# Shaping a minibinder for a DUF2007 protein

The target is a DUF2007 domain-containing protein from Psychrobacter. Its binding site spans a helix of mixed polar and hydrophobic residues, a second helical stretch and an acidic tail.

Target sequence: MTDQVDNWHKLARYDTNMQGELHANLLRNNDITVSLQPLSAMPGMNSGIVLWVQDTDLAQAQRILDSIDTDEASLPESDDDNGGTL

Starting 72-residue binder: SSRAEQEAALNIVIDKALPKVIARIRRKGLKPDEKQTRRIMEKDKEEILAERPKSIKEARNMFLANLRKLFQ

Predicted starting complex, target first:
């Protein structure tokens, strides 16, 4: 899959729709136009989703996403592993 | 377990996870939208329930796996 189609550039691919929608929402809140391309239409599937931005916004969008991807430690763990904090 | 029991369990997980996700977004200097974030989590809940998990534990683990990926 190419990283560019016309004036759009692939910014990221996510394993879950939830992650993609959250990141898209954050970019929109910063006035960046985004498009989400789901890799599967089936609800509840472990689908991937691709996030596209305009070429002119790519650098700004990358900086925003980099700021949120630097620390994963505070979110809950799975119960199958150790009984979870939630 | 029934779909209703699984949904109730996932609602509890969402209620606990939402403030943590909002706090993390704010800590990074970004502006969260709490209503939109909850809606996104609830949409994931509905997607999980549509897969017909076998148990409450399975449903919770599916949601928690997706939650861990939010900031990877």
């Amino acid at each position: 899959m190419t990283d560019q189609v016309d004036n759009w550039h692939k910014l990221a691919r996510y394993d879950t729709n939830m992650q993609g929608e959250l990141h898209a929402n954050l970019l929109r809140n910063n006035d960046i136009t985004v498009s989400l391309q789901p890799l599967s239409a089936m609800p509840g599937m472990n689908s991937g989703i691709v996030l596209w931005v305009q070429d002119t916004d790519l650098a700004q969008a990358q900086r925003i996403l980099d700021s949120i991807d630097t620390d994963e430690a505070s979110l809950p763990e799975s119960d199958d592993d150790n009984g979870g904090t939630l | 377990s029934s779909r209703a029991e699984q949904e109730a369990a996932l609602n509890i997980v969402i209620d606990k996870a939402l403030p943590k996700v909002i706090a993390r977004i704010r800590r990074k200097g970004l502006k969260p939208d709490e209503k939109q974030t909850r809606r996104i989590m609830e949409k994931d809940k509905e997607e999980i329930l549509a897969e017909r998990p076998k148990s409450i534990k399975e449903a919770r683990n599916m949601f928690l796996a997706n939650l861990r990926k939010l900031f990877q």

None of these binders has been made or assayed, so all structures and binding effects are predictions. Each design makes replacements in the incumbent, the best binder so far.

## 1. K16Y, K57E, F71L

Q: Binder Lys16 rests on target Leu86, Lys57 grazes target Asp79 and Asp80, and Phe71, just past helix 3, meets target Leu22, Ile68 and Leu75. What do K16Y, K57E and F71L do?

A: Together they are predicted to be harmful. No reliable binding arrangement emerges, so contacts cannot explain why.

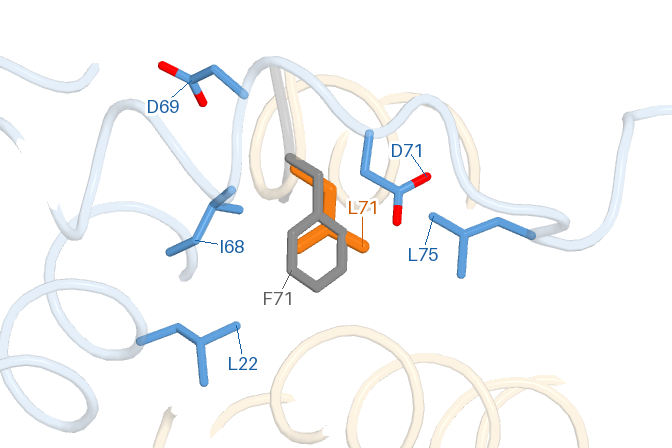
F71L, with the old side chain gray, the new one orange and target residues, including Leu22, Ile68 and Leu75, blue. Dashes in these pictures mark polar contacts in a single prediction; only those that persist from model to model count as bonds in the text.

## 2. R24I

Q: Arg24, in binder helix 1, only brushes target Ile68, Asp71, Glu72, Ala73 and Leu75. How does R24I fare?

A: It is predicted to be very helpful, and this design becomes the incumbent. Binder Ile24 settles against target Leu75, and binder Lys28 gains a hydrogen bond to the target's Ile68 backbone. A compact hydrophobic side chain probably suits this patch better than a long, charged one.

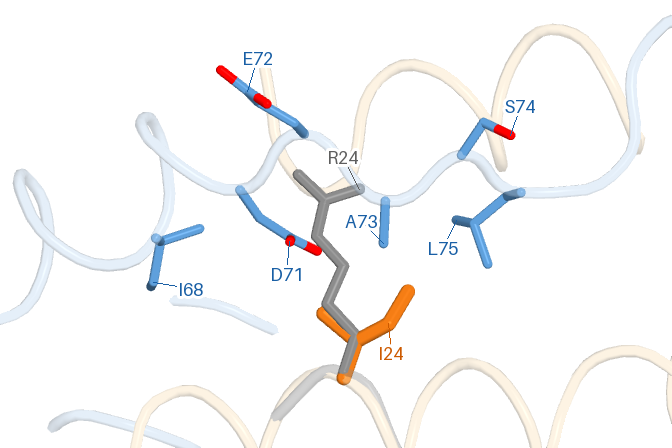
R24I beside target Ile68, Ala73 and Leu75.

## 3. K57F, R60Y, N66E

Q: In binder helix 3, Lys57 and Arg60 form salt bridges with target Asp80 and Asp79 respectively, while Asn66 skims target Thr16 and Met18. What follows from K57F, R60Y and N66E?

A: The combination is predicted to be harmful. Binder Glu66 reaches target Thr16, but neither aromatic finds a lasting partner. Losing positive charge beside the acidic tail is a plausible cause.

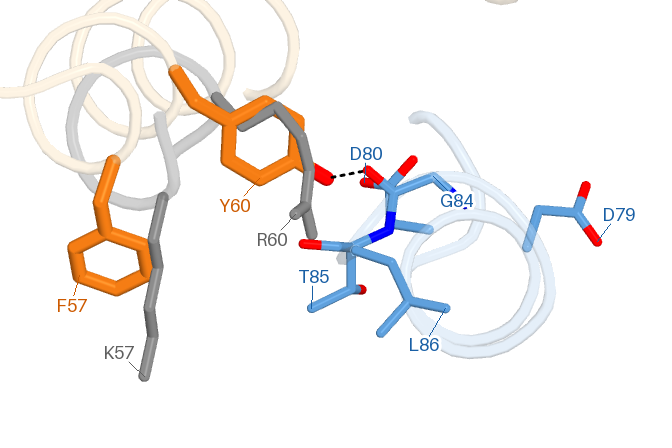
R60Y and K57F near target Asp79, Asp80 and Leu86.

## 4. N61Y, F63M, L70D

Q: Along binder helix 3, Asn61 grazes target Ser78 and Asp79, Phe63 meets target Met18, and Leu70 lies against target Met18, Gln19 and Leu22. What about N61Y, F63M and L70D?

A: These replacements are predicted to be harmful. Binder Tyr61 has no stable partner, Met63 only brushes target Met18, and Asp70 leaves that methionine while hydrogen bonding to the target's Gln19 backbone. The new bond may not repay placing a charge against hydrophobic surface.

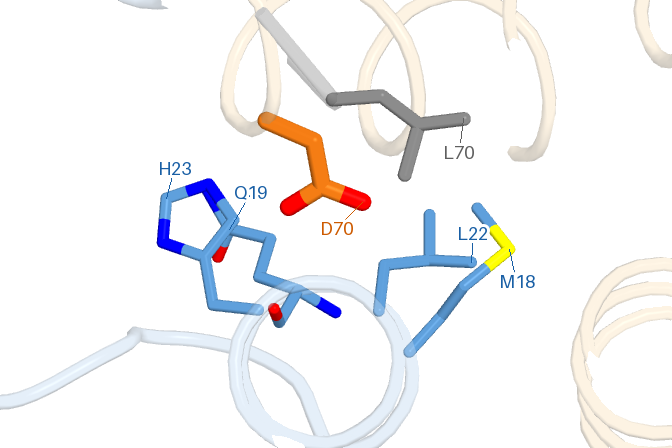
L70D with target Met18, Gln19, Leu22 and His23.

## 5. K20N, R27F, N66Q

Q: In binder helix 1, Lys20 contacts target Pro76 and Arg27 skims target Ala73; binder Asn66 grazes target Thr16 and Met18. How do K20N, R27F and N66Q compare?

A: The predicted effect is harmful. Binder Phe27 meets target Glu72 and Gln66 meets target Thr16, but binder Asn20 disengages. An aromatic ring may suit the acidic neighbourhood less well than arginine.

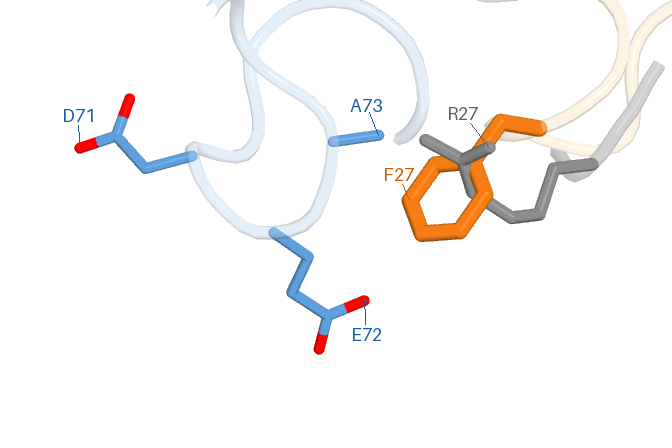
R27F near target Asp71, Glu72 and Ala73.

## 6. L64R

Q: Leu64, in binder helix 3, sits against target Pro76 and Ser78. What does L64R do?

A: It is predicted to be harmless, with no gain, so the incumbent stays. Binder Arg64 leans on target Asp79, perhaps offsetting hydrophobic contacts lost elsewhere.

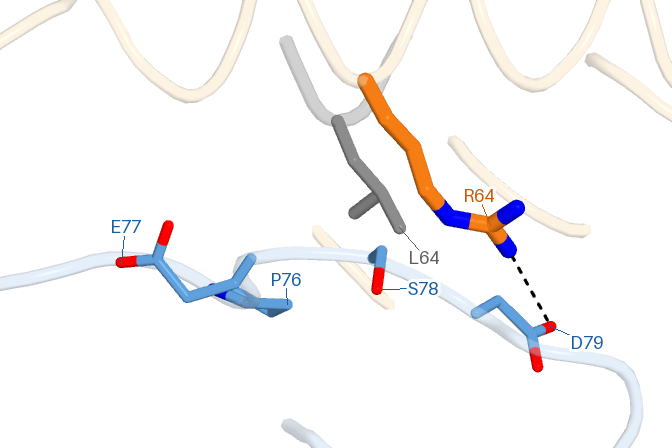
L64R alongside target Pro76 through Asp79.

## 7. K20L

Q: Binder Lys20 rests on target Pro76. What happens with K20L?

A: The replacement is predicted to be harmless and is not kept. Binder Leu20 makes no lasting contact, suggesting that the lysine's contact contributes little.

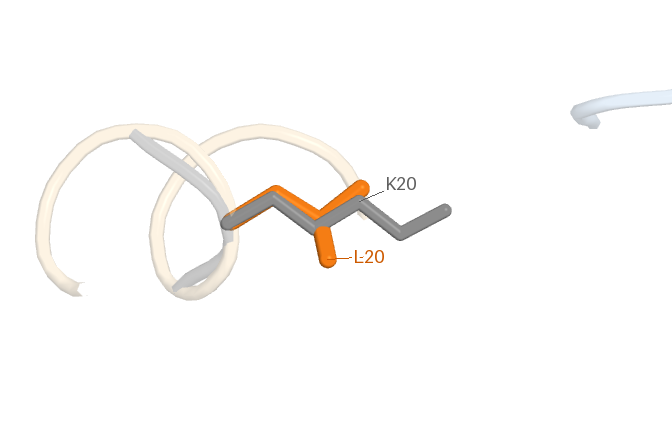
K20L, with the old binder laid onto the new pose and no target residue near enough to draw.

## 8. E47I

Q: Glu47, in binder helix 2, hydrogen bonds to target Asn17. How does E47I fare?

A: Predicted to be harmless, it leaves the incumbent in place. Binder Ile47 merely grazes target Asn17, while binder Arg27 gains a salt bridge to target Glu72. The hydrogen bond seems dispensable or compensated.

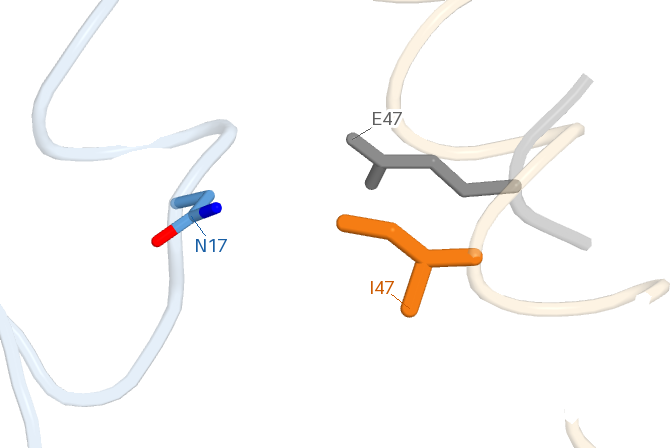
E47I beside target Asn17.

## 9. P32V, E51M, L64R

Q: Binder loop residue Pro32 brushes target Asn29, Glu51 in helix 2 has no stable partner, and Leu64 contacts target Pro76 and Ser78. What comes of P32V, E51M and L64R?

A: The trio is predicted to be helpful and joins R24I in the new incumbent. Binder Arg64 lies against target Leu86 and hydrogen bonds to its backbone, while binder Val32 and Met51 add no contacts. Nearby binder Leu30 and Lys31 newly engage target Asn30, perhaps because removing proline lets the loop resettle. L64R alone changes little in design 6, so it cannot take sole credit.

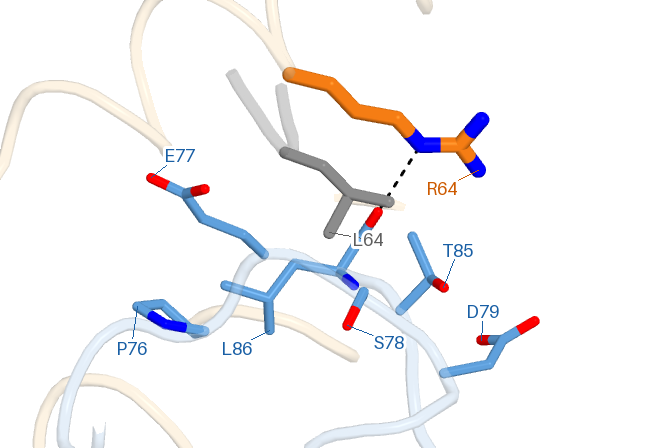
L64R with target Pro76 through Asp79, Thr85 and Leu86.

## 10. K31E, N66D, L70Q

Q: Binder Lys31 contacts target Asn29 and Asn30, Asn66 skims target Thr16 and Met18, and Leu70 covers target Met18, Gln19 and Leu22. What do K31E, N66D and L70Q bring?

A: They are predicted to be very harmful. Binder Glu31 keeps its backbone bond to target Asn30 and Asp66 stays peripheral, but binder Gln70 and Met41 both lose target Met18. Poorer hydrophobic cover and added negative charge facing an acidic target may both contribute.

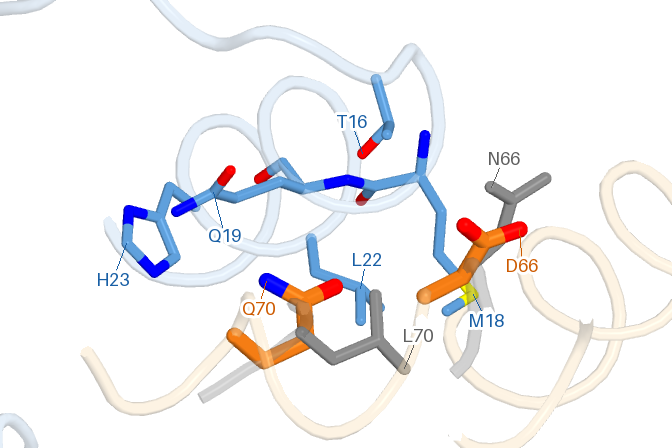
L70Q and N66D near target Thr16, Met18, Gln19 and Leu22.

## 11. V13Y, N66R, F71L

Q: Val13, in binder helix 1, grazes target Leu86, Asn66 brushes target Thr16 and Met18, and Phe71 sits against target Ile68 and Leu75. How do V13Y, N66R and F71L fare?

A: This set is predicted to be harmful. Binder Tyr13 engages target Pro76, Arg66 meets target Thr16, and Leu71 adds target Thr70 and Ala73. These gains may not repay losing the aromatic ring and the contact between binder Met41 and target Met18.

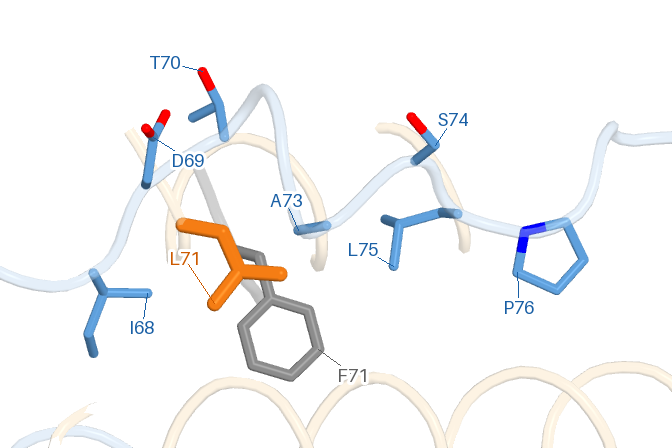
F71L among target Ile68, Thr70, Ala73 and Leu75.

## 12. K20N

Q: Binder Lys20 now lies against target Leu86. What does K20N do alone?

A: It is predicted to be harmless, and the incumbent stands. Binder Asn20 and Arg64 both release target Leu86, suggesting that holding the tail's tip matters little.

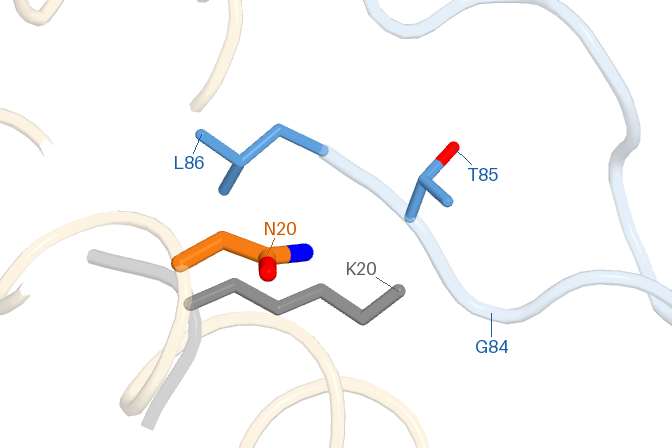
K20N near target Gly84, Thr85 and Leu86.

## 13. I40T, N66E, K69Q

Q: Ile40, in binder helix 2, contacts target Met18, Glu21 and Asn25. Binder Asn66 skims target Thr16 and Met18, and the binder's Lys69 backbone bonds to target Gln19. What about I40T, N66E and K69Q?

A: Overall they are predicted to be harmless, and none is kept. Binder Thr40 still touches target Met18 and hydrogen bonds to Glu21 and Asn25, plausibly balancing its smaller hydrophobic surface. Binder Glu66 meets target Thr16, and binder Gln69 preserves the backbone bond.

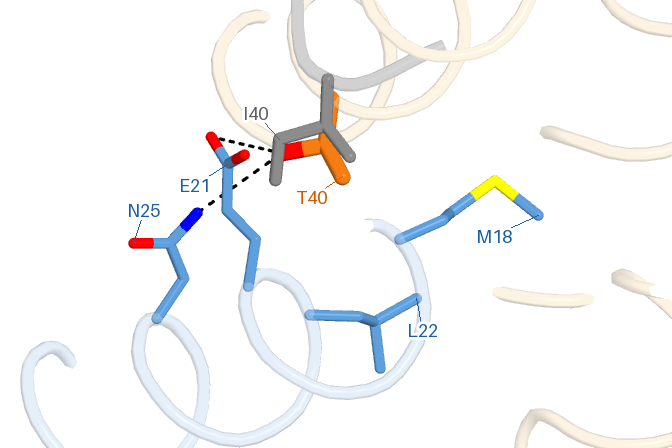
I40T with target Met18, Glu21 and Asn25.

## 14. K43R

Q: Lys43, in binder helix 2, forms a salt bridge with target Glu21. What follows from K43R?

A: The swap is predicted to be harmless, leaving the incumbent unchanged. Binder Arg43 keeps the bridge, so either positive side chain appears to serve.

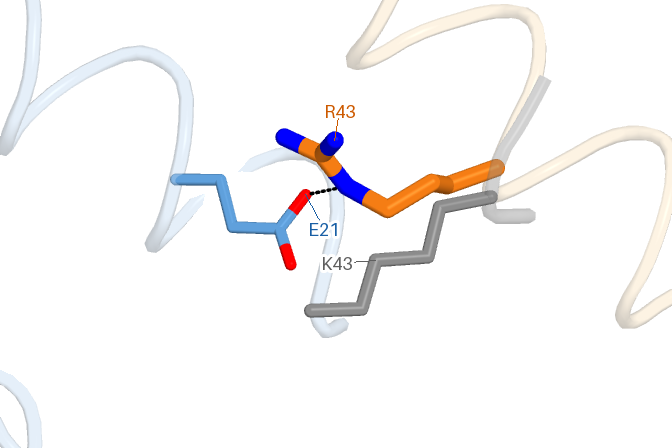
K43R beside target Glu21.

## 15. K31F, F63H, F71T

Q: Binder Lys31 touches target Asn29 and Asn30, Phe63 meets target Met18, and Phe71 contacts target Ile68 and Leu75. What do K31F, F63H and F71T do?

A: The predicted effect is very harmful, and the binder shifts on the target. Binder Phe31 and His63 retain their partners, but Thr71 trades the hydrophobic pair for target Glu72. Threonine is probably too small and polar to stand in for the ring.

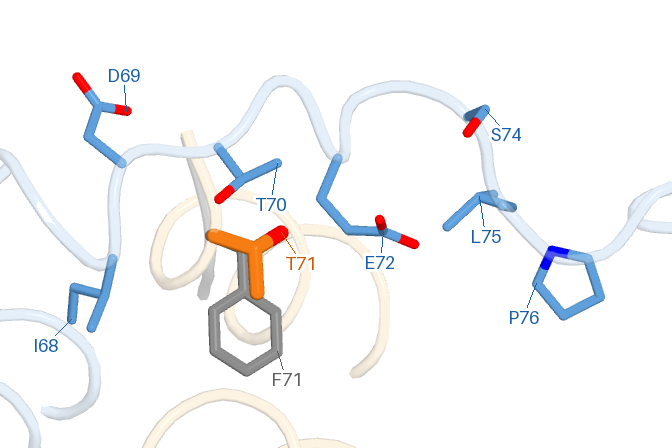
F71T near target Ile68, Glu72 and Leu75.

## 16. K69R, L70Y, F71M

Q: The binder's Lys69 backbone bonds to target Gln19, Leu70 covers target Met18, Gln19 and Leu22, and Phe71 meets target Ile68 and Leu75. How do K69R, L70Y and F71M compare?

A: Together they are predicted to be very harmful. Binder Arg69 keeps the bond, Tyr70 exchanges target Met18 for His23 and Ile68, and Met71 only grazes target Ile68 and Asp69. Shape probably matters here as well as hydrophobicity.

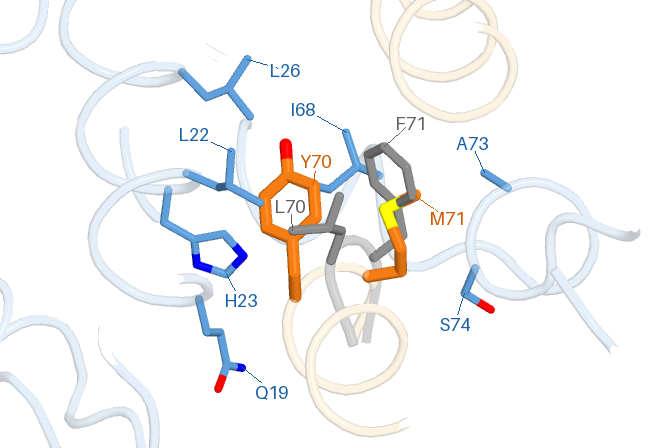
L70Y and F71M with target Gln19, Leu22, His23 and Ile68.

## What this target wants

The best is design 9, carrying R24I, P32V, E51M and L64R. It is predicted to be far better than the start, with a confidently modelled interface.

Final sequence: SSRAEQEAALNIVIDKALPKVIAIIRRKGLKVDEKQTRRIMEKDKEEILAMRPKSIKEARNMFRANLRKLFQ

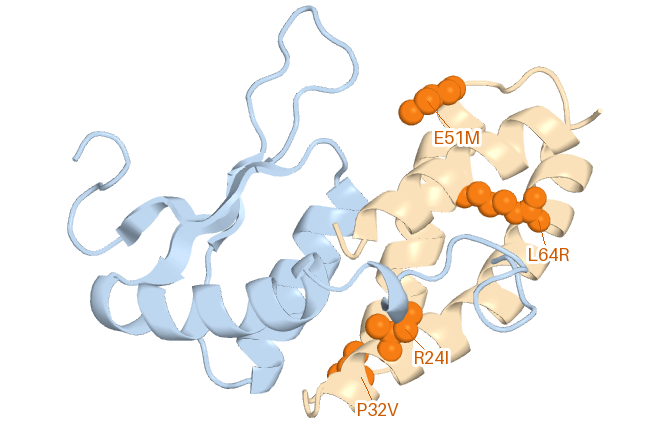
The final complex, with the target pale blue, the binder pale orange and changed side chains as orange spheres.

The predictions favor hydrophobic cover of target Met18, Leu22, Ile68 and Leu75. Binder Ile40, Met41, Phe63, Leu67 and Leu70 surround the methionine, Leu70 also reaches target Leu22, and Phe71 spans the other two. Around them, binder Leu30 and Lys31 hold target Asn30, and lysine or arginine at binder position 43 pairs with target Glu21. Isoleucine at binder position 24 is the only replacement predicted to be helpful alone, although its contact with target Leu75 is not a firm feature of the final model.

Binder positions 20, 47 and 64 tolerate the replacements tried singly. The predictions favor keeping binder Leu70 and Phe71, avoiding aspartate, glutamine or tyrosine at the former and leucine, threonine or methionine at the latter. They also favor positive residues over aromatics at binder positions 57 and 60. These cautions all come from combined replacements, so each position's share remains an inference.